An antibody Fv against a Streptomyces YCII-related protein

The target, a YCII-related domain-containing protein, has this sequence: MALYEITFAIIPPGIGPDDYEPGDLERRTGQFELADPEPAGGFVVGPPMADVHRAIKAALPEGSGVYVSRMEVVTG

The starting heavy and light chains are: VH: QVQLVQSGAEVKKPGASVKVSCKASGYTFTDYYIQWVRQAPGQGLEWMGEINPKSGSTEYTENFKDRVTMTRDTSTSTVYMELSSLRSEDTAVYYCARGRSEDEIPNAFAVWGQGTLVTVSS VL: DIQMTQSPSSLSASVGDRVTITCGASENIYIFLNWYQQKPGKAPKLLIYGTKKLADGVPSRFSGSGSGTDFTLTISSLQPEDFATYYCQNDAFPYYTFGQGTKVEIK

In silico complex, binder last:
């Protein structure tokens, strides 16, 4: 497990595509524990974006959408 | 006014490296990420990665992670993209583009460099 | 990673025609999709961001629609200067992938 600092925008539950523009959304930065980068076919890959979205959504109201804008591993 | 000017065309042999420069002007260089996109002849656009000029932090696609290095020189407002272990399949036009700031949500590439043709042939 | 699939790969149309290009995303990208125009020998030009927002200087005959996984670029009345290749781009971090492109030829 590694710690990632992630900046993301929140799409509130129940709003549709005509109810907002990208710049209207609230942004937050938080830290999330996710899988270490793994080798795949001779490359190193970070955590799957599905796992990233699931971790962030677990900290938000049910039905929220998420747009990730930055993700960095926290080195220590 | 906002402008990205790239270095000139390069001809390389397989196994060599190429380093393309992208000089920014008309805005605060450290406020916006610089994107790199390539286009092989007759093919579509392929995003390679990005660099934050403020911190030097980078993100690369998996296809290029082992061969690409992006750097910047804040004193000259210039970003560099170096691609190593060149193959004939790397023949392409390489573009830099200005993307998002750290605080913006849309990563729309509104300003592009003119492109740099890199030809890899034996 | 999110795959972007454009349709059709090419088309020919007459001046004045309505042209529709579609873009499908392999995952929900909400409204975070951009469209670019590229003319031969030139760098791409941003047309539309956030699915439907016109970039500065883009004529109103261009419009975008869609959400989620299905997106559309429409040219309401094709002009001779619209001969170009059009690309959609997913705006999701970390991979800002492009569609394969759609070449529009004018008769």
């Amino acid at each position: 497990m590694a710690l990632y600092e992630i900046t993301f925008a929140i799409i509130p539950p129940g709003i549709g595509p005509d109810d907002y523009e990208p710049g209207d959304l609230e942004r937050r930065t938080g830290q999330f524990e996710l899988a270490d980068p793994e080798p795949a076919g001779g490359f190193v890959v970070g955590p799957p974006m599905a796992d990233v979205h699931r971790a962030i959504k677990a900290a938000l109201p049910e039905g929220s959408g998420v747009y990730v804008s930055r993700m960095e591993v926290v080195t220590g | 006014q906002v402008q990205l000017v790239q270095s000139g065309a390069e001809v390389k042999k397989p196994g060599a490296s190429v380093k393309v420069s992208c000089k920014a002007s008309g805005y605060t260089f450290t406020d916006y990420y610089i994107q790199w996109v390539r286009q092989a002849p007759g093919q579509g656009l392929e995003w390679m990665g990005e660099i934050n000029p403020k911190s030097g932090s980078t993100e690369y696609t998996e296809n290029f992670k082992d061969r690409v290095t992006m750097t910047r020189d804040t004193s000259t407002s210039t970003v560099y993209m170096e691609l190593s272990s060149l193959r004939s399949e790397d023949t392409a036009v390489y573009y830099c583009a200005r993307g998002r700031s750290e605080d913006e949500i849309p990563n729309a590439f509104a300003v592009w460099g003119q492109g740099t043709l890199v030809t890899v042939s034996s | 990673d999110i795959q972007m699939t454009q349709s059709p790969s090419s088309l020919s149309a007459s001046v004045g025609d309505r042209v529709t290009i579609t873009c499908g995303a392999s995952e929900n990208i909400y409204i975070f999709l951009n469209w670019y125009q590229q003319k031969p020998g030139k760098a791409p030009k941003l047309l539309i961001y956030g699915t439907k927002k016109l970039a500065d200087g883009v004529p109103s005959r261009f419009s975008g629609s869609g959400s989620g996984t299905d997106f559309t670029l429409t040219i309401s009345s094709l002009q001779p200067e619209d001969f170009a290749t059009y690309y959609c781009q997913n705006d999701a971090f970390p991979y800002y992938t492009f569609g394969q492109g759609t070449k529009v030829e004018i008769k």

The starting site includes the target's Pro17, Asp18, Glu21 and Pro22, along with strand residues Tyr67 to Met71. Numbering runs sequentially along each chain. All structures and mutation effects here are computed, not measured. Each step modifies the baseline, the best design so far, which changes only when a step improves on it.

Would the binder fare better or worse with light-chain phenylalanine 32 to methionine, glycine 50 to isoleucine and tyrosine 96 to histidine? Phe32 rests against target Pro22 and Tyr67, Gly50 grazes Pro22, and Tyr96 has no lasting contact. Predicted binding is worse. No reliable pose emerges, and the three mutations cannot be judged separately.

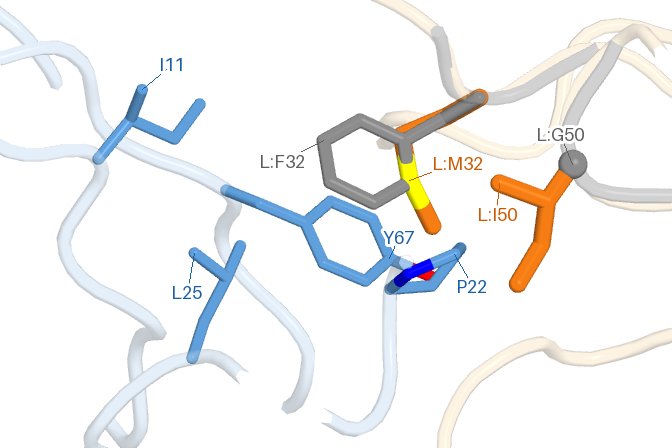
Light-chain mutations to Met32 and Ile50, overlaid on the baseline pose near target Pro22 and Tyr67, with old side chains gray, new ones orange and the target blue. Only one of the repeated predictions is pictured each time, with dashes for its possible hydrogen bonds; the description keeps to bonds found in a majority of the models.

Does light-chain lysine 52 to tyrosine affect binding at all? The lysine forms a salt bridge with target Asp18. Yes, predicted binding weakens greatly, and the pose becomes uncertain. A neutral ring probably cannot replace the charge pairing.

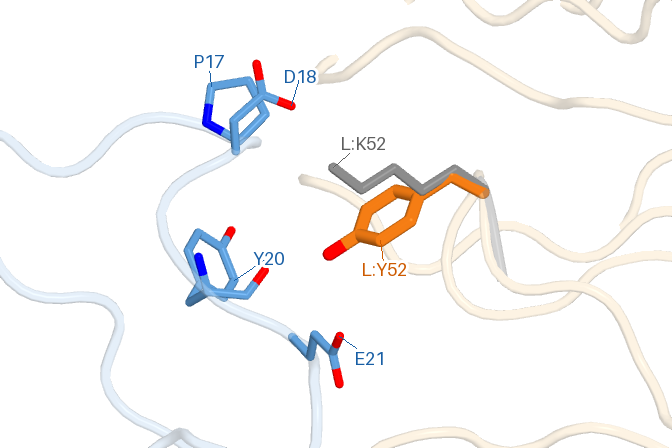
Light-chain lysine 52 to tyrosine, overlaid near target Asp18.

What does light-chain phenylalanine 32 to tryptophan do? This is the ring against target Pro22 and Tyr67. It severely impairs predicted binding and leaves no dependable pose. The larger indole may not fit.

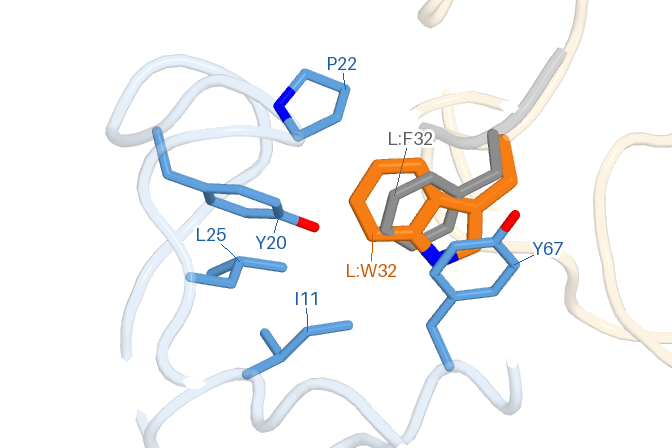
Light-chain phenylalanine 32 to tryptophan, overlaid near target Pro22 and Tyr67.

Would light-chain phenylalanine 32 to tyrosine, at that same contact, help or hurt? It is predicted to hurt, with the pose again unresolved. Even one added hydroxyl seems unwelcome, suggesting a snug, nonpolar space.

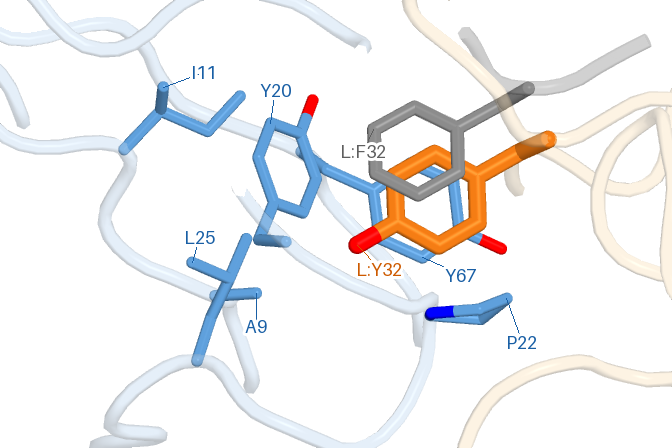
Light-chain phenylalanine 32 to tyrosine, near target Pro22 and Tyr67.

Does light-chain aspartate 91 to isoleucine matter? The aspartate hydrogen-bonds to target Tyr67 through both backbone and side chain. Yes, modelled binding weakens, without a clear pose. Isoleucine's side chain cannot accept a hydrogen bond, which may explain it.

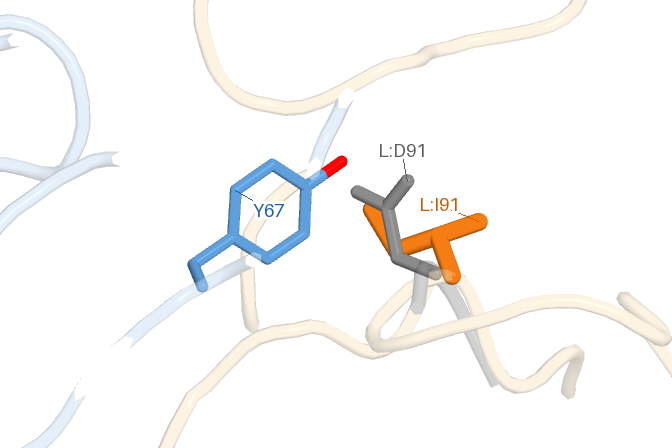
Light-chain aspartate 91 to isoleucine, beside target Tyr67.

What comes of heavy-chain arginine 100 to leucine with light-chain tyrosine 30 to lysine and phenylalanine 32 to tyrosine? Arg100 hydrogen-bonds to the backbone of target Ser69, Tyr30 lies against Ile11 and Gly65, and Phe32 meets Pro22 and Tyr67. Predicted binding suffers badly, and no pose is trustworthy. Tyr32 is milder alone, so the other mutations probably add harm.

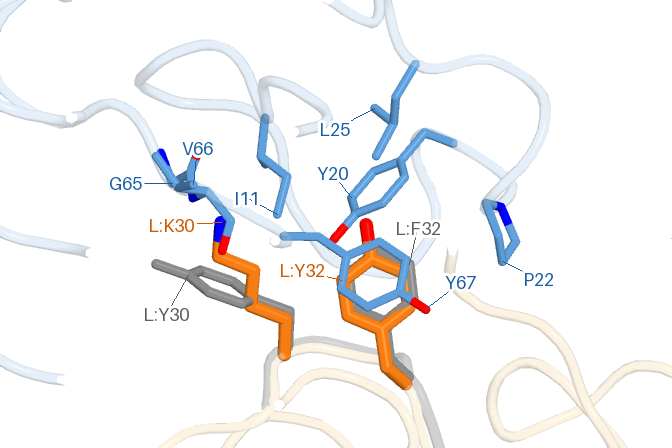
Light-chain mutations to Lys30 and Tyr32, overlaid near target Ile11, Pro22 and Tyr67.

Would binding be better or worse after heavy-chain proline 106 to glycine and light-chain tyrosine 30 to phenylalanine? Pro106 only brushes target Pro22 and Tyr67, while Tyr30 covers Ile11 and Gly65. Far better, in the prediction, and both mutations enter the baseline. Gly106 makes a backbone hydrogen bond to Tyr67, Phe30 keeps the old contacts, and heavy-chain Ile105 reaches target Leu25. Glycine may let the loop settle, and phenylalanine may suit a nonpolar patch, but neither is tested alone.

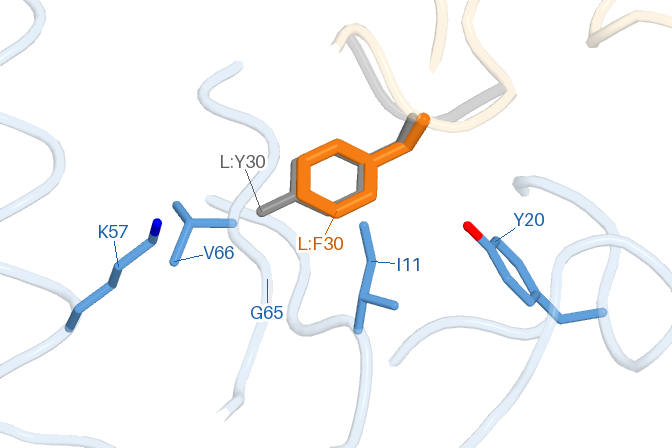
Light-chain tyrosine 30 to phenylalanine, near target Ile11 and Gly65.

Do heavy-chain isoleucine 105 to methionine and light-chain phenylalanine 93 to tyrosine change anything? Ile105 nestles among target Ala9, Pro22, Leu25, Arg27 and Tyr67, and Phe93 touches Met49, Val68 and Met71. Yes, computed binding falls sharply, and the pose is unsettled. Either mutation could be responsible.

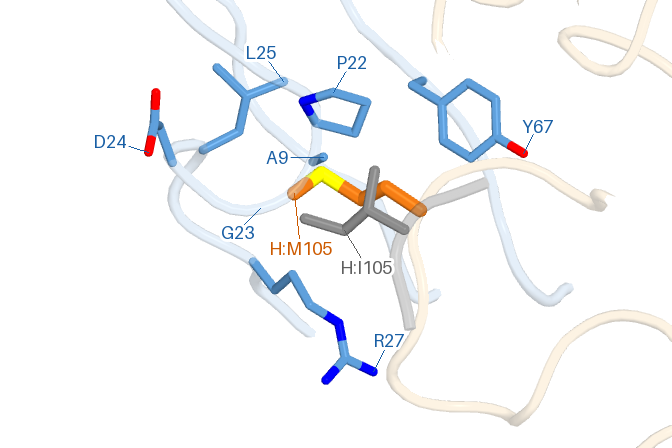
Heavy-chain isoleucine 105 to methionine, overlaid among target Ala9, Pro22, Leu25 and Tyr67.

What happens when heavy-chain serine 57 to arginine joins those same two mutations? Ser57 scarcely reaches target Glu72. Predicted binding is again far below the baseline, with no convincing pose. The arginine does not rescue the pair.

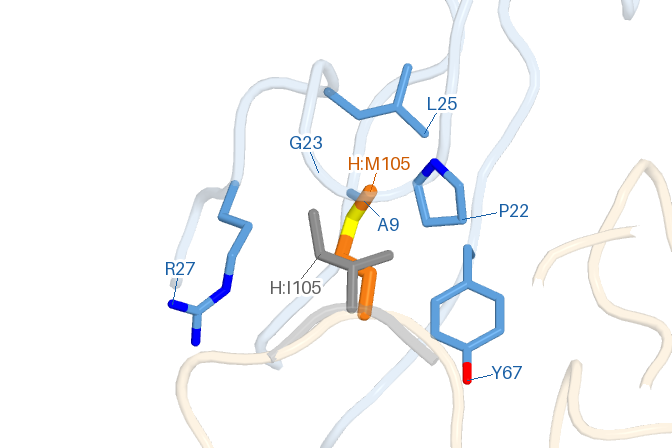
Heavy-chain isoleucine 105 to methionine, overlaid near target Pro22, Arg27 and Tyr67.

Would heavy-chain arginine 100 to tyrosine with light-chain aspartate 91 to glutamate help or hurt? The old residues hydrogen-bond to target Ser69 and Tyr67, respectively. Predicted binding is far worse, and the pose is in doubt. Glutamate keeps the charge but may overreach, though the lost arginine could also be the cause.

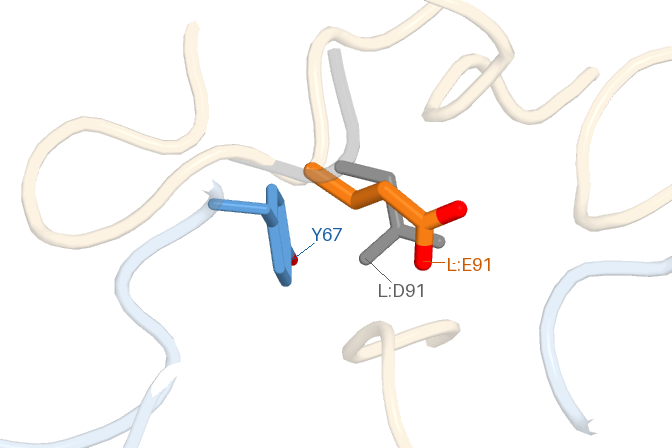
Light-chain aspartate 91 to glutamate, beside target Tyr67.

Does it matter if heavy-chain serine 57 to arginine and glycine 99 to isoleucine accompany light-chain phenylalanine 93 to tyrosine? Ser57 grazes target Glu72, Gly99 has no stable contact, and Phe93 meets Met49, Val68 and Met71. Yes, predicted binding strengthens, and all three join the baseline. Arg57 lies against Glu72, while Ile99 still makes no stable contact. Tyr93 adds contacts with Ser69 and Arg70 and a backbone hydrogen bond with Val68. Heavy-chain Tyr33 now engages Arg70 and Glu72, although heavy-chain Arg100 and Gly106 lose their hydrogen bonds. Broader coverage of the strand may explain the gain. Since Arg57 and Tyr93 are tolerated here, Met105 is the likeliest source of the earlier losses, perhaps fitting less well than branched isoleucine.

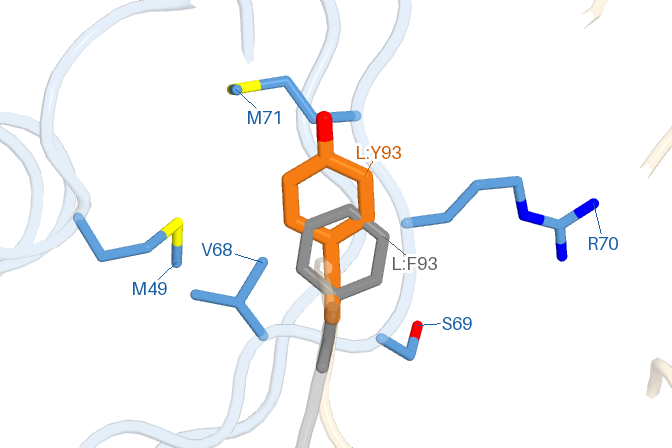
Light-chain phenylalanine 93 to tyrosine, near target Met49 and Val68 to Met71.

What does light-chain alanine 92 to proline do? The alanine touches target Tyr67. It enhances predicted binding and is carried forward. Proline keeps that contact, heavy-chain Asn107 gains a backbone hydrogen bond to Tyr67, and light-chain Phe32 reaches target Ile11, though light-chain Tyr96 loses a bond to Ser69. Proline may stiffen the loop in a useful shape.

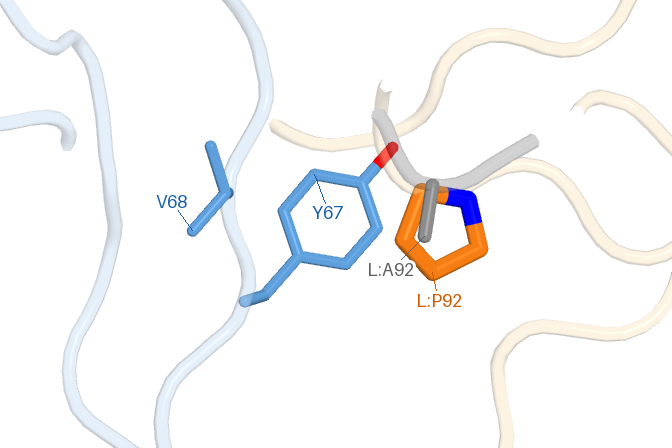
Light-chain alanine 92 to proline, beside target Tyr67 and Val68.

Would binding be better or worse after heavy-chain tyrosine 33 to isoleucine? The tyrosine leans on target Arg70 and hydrogen-bonds to Glu72. Neither, it is predicted to be similar, so the baseline stands. Isoleucine keeps only the Arg70 contact, suggesting the hydrogen bond is dispensable.

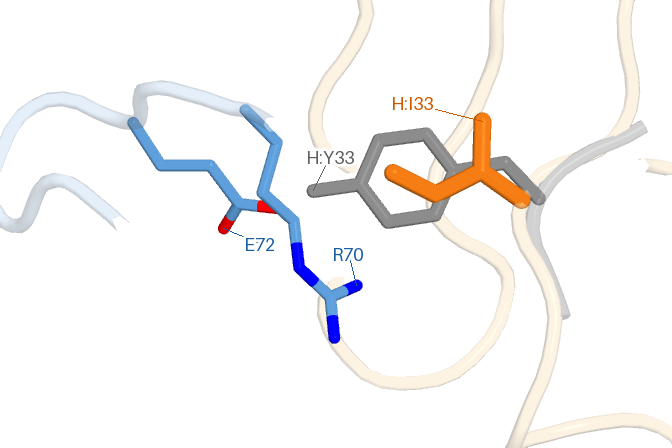
Heavy-chain tyrosine 33 to isoleucine, near target Arg70 and Glu72.

Do heavy-chain arginine 57 to lysine and asparagine 107 to tyrosine, with light-chain tyrosine 93 to phenylalanine, have any effect? Arg57 now forms a salt bridge with target Glu72, Asn107 hydrogen-bonds to Tyr67 and Ser69, and Tyr93 spans Met49 and Val68 to Met71. Yes, expected binding drops steeply, leaving no secure pose. Replacing the small, polar asparagine is a plausible cause, but it is not isolated.

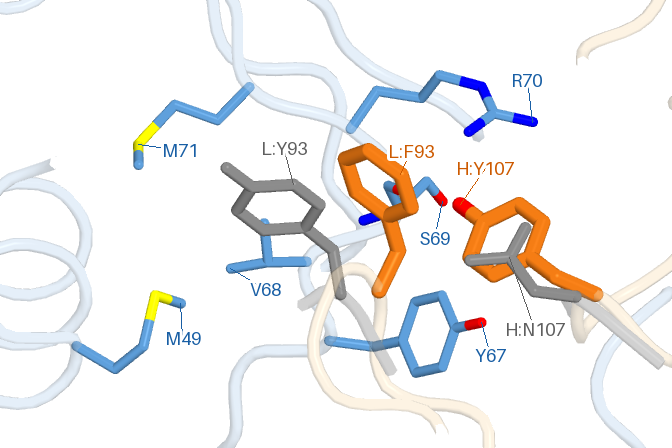
Mutations to light-chain Phe93 and heavy-chain Tyr107, overlaid near target Met49 and Tyr67 to Met71.

What does light-chain tyrosine 93 to serine do? The tyrosine covers target Met49 and Val68 to Met71. It greatly impairs predicted binding. Serine keeps the backbone bond to Val68 and touches Ser69, but loses the remaining packing, so the ring's bulk appears to matter.

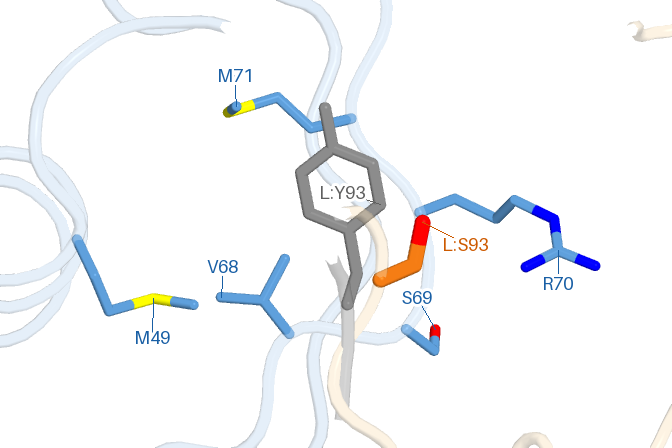
Light-chain tyrosine 93 to serine, near target Met49, Val68 and Met71.

Would heavy-chain tyrosine 33 to tryptophan, beside target Arg70 and Glu72, help or hurt? Neither, modelled binding is about the same, and tyrosine stays. Tryptophan touches both residues without the hydrogen bond, again suggesting a tolerant position.

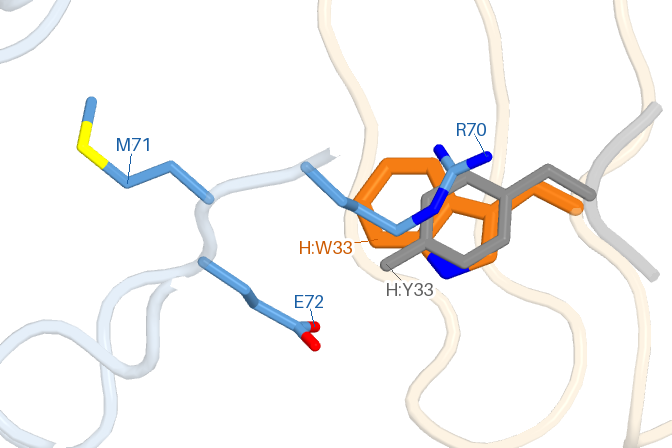
Heavy-chain tyrosine 33 to tryptophan, near target Arg70 and Glu72.

Does light-chain aspartate 91 to serine make a difference? The aspartate both hydrogen-bonds to and presses against target Tyr67. Yes, predicted binding weakens greatly, with no reliable pose. Taken with isoleucine and glutamate, this suggests that both aspartate's charge and its length matter.

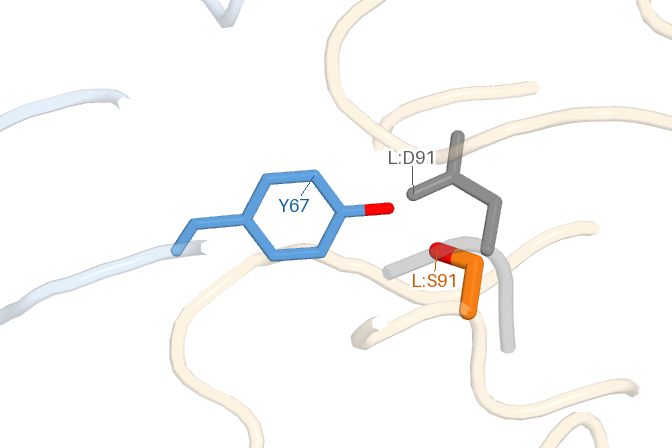
Light-chain aspartate 91 to serine, beside target Tyr67.

The best design carries heavy-chain Arg57, Ile99 and Gly106 with light-chain Phe30, Pro92 and Tyr93, and is predicted to bind far better than the start: VH: QVQLVQSGAEVKKPGASVKVSCKASGYTFTDYYIQWVRQAPGQGLEWMGEINPKSGRTEYTENFKDRVTMTRDTSTSTVYMELSSLRSEDTAVYYCARIRSEDEIGNAFAVWGQGTLVTVSS VL: DIQMTQSPSSLSASVGDRVTITCGASENIFIFLNWYQQKPGKAPKLLIYGTKKLADGVPSRFSGSGSGTDFTLTISSLQPEDFATYYCQNDPYPYYTFGQGTKVEIK

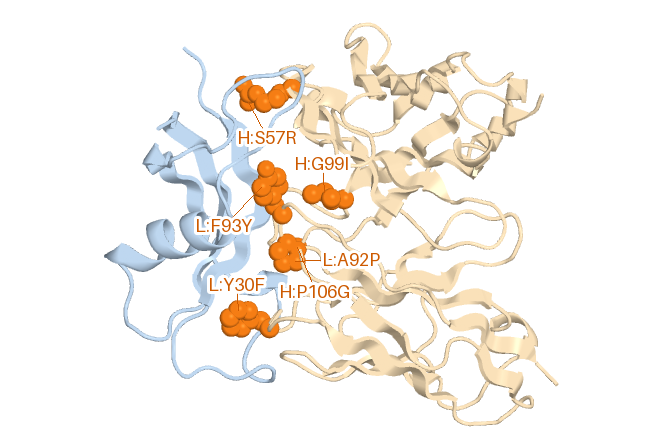
The final complex, with the target pale blue, the binder pale orange and mutated side chains as orange spheres.

What does this target want? The predictions favor close packing around its Pro22 and Tyr67, supplied by light-chain Phe32 and heavy-chain Ile105, with hydrogen bonds to Tyr67 from light-chain Asp91 and heavy-chain Asn107. They also favor proline at light-chain 92, an aromatic ring at light-chain 93 over target Met49 and Met71, and a positive charge at light-chain 52 facing target Asp18. Light-chain Phe30 and heavy-chain Arg57, Ile99 and Gly106 are supported only in combination, while heavy-chain 33 accepts varied bulky side chains. The predictions argue against enlarging light-chain Phe32, replacing Asp91, shrinking Tyr93 or putting tyrosine in place of Lys52, and probably against methionine at heavy-chain 105.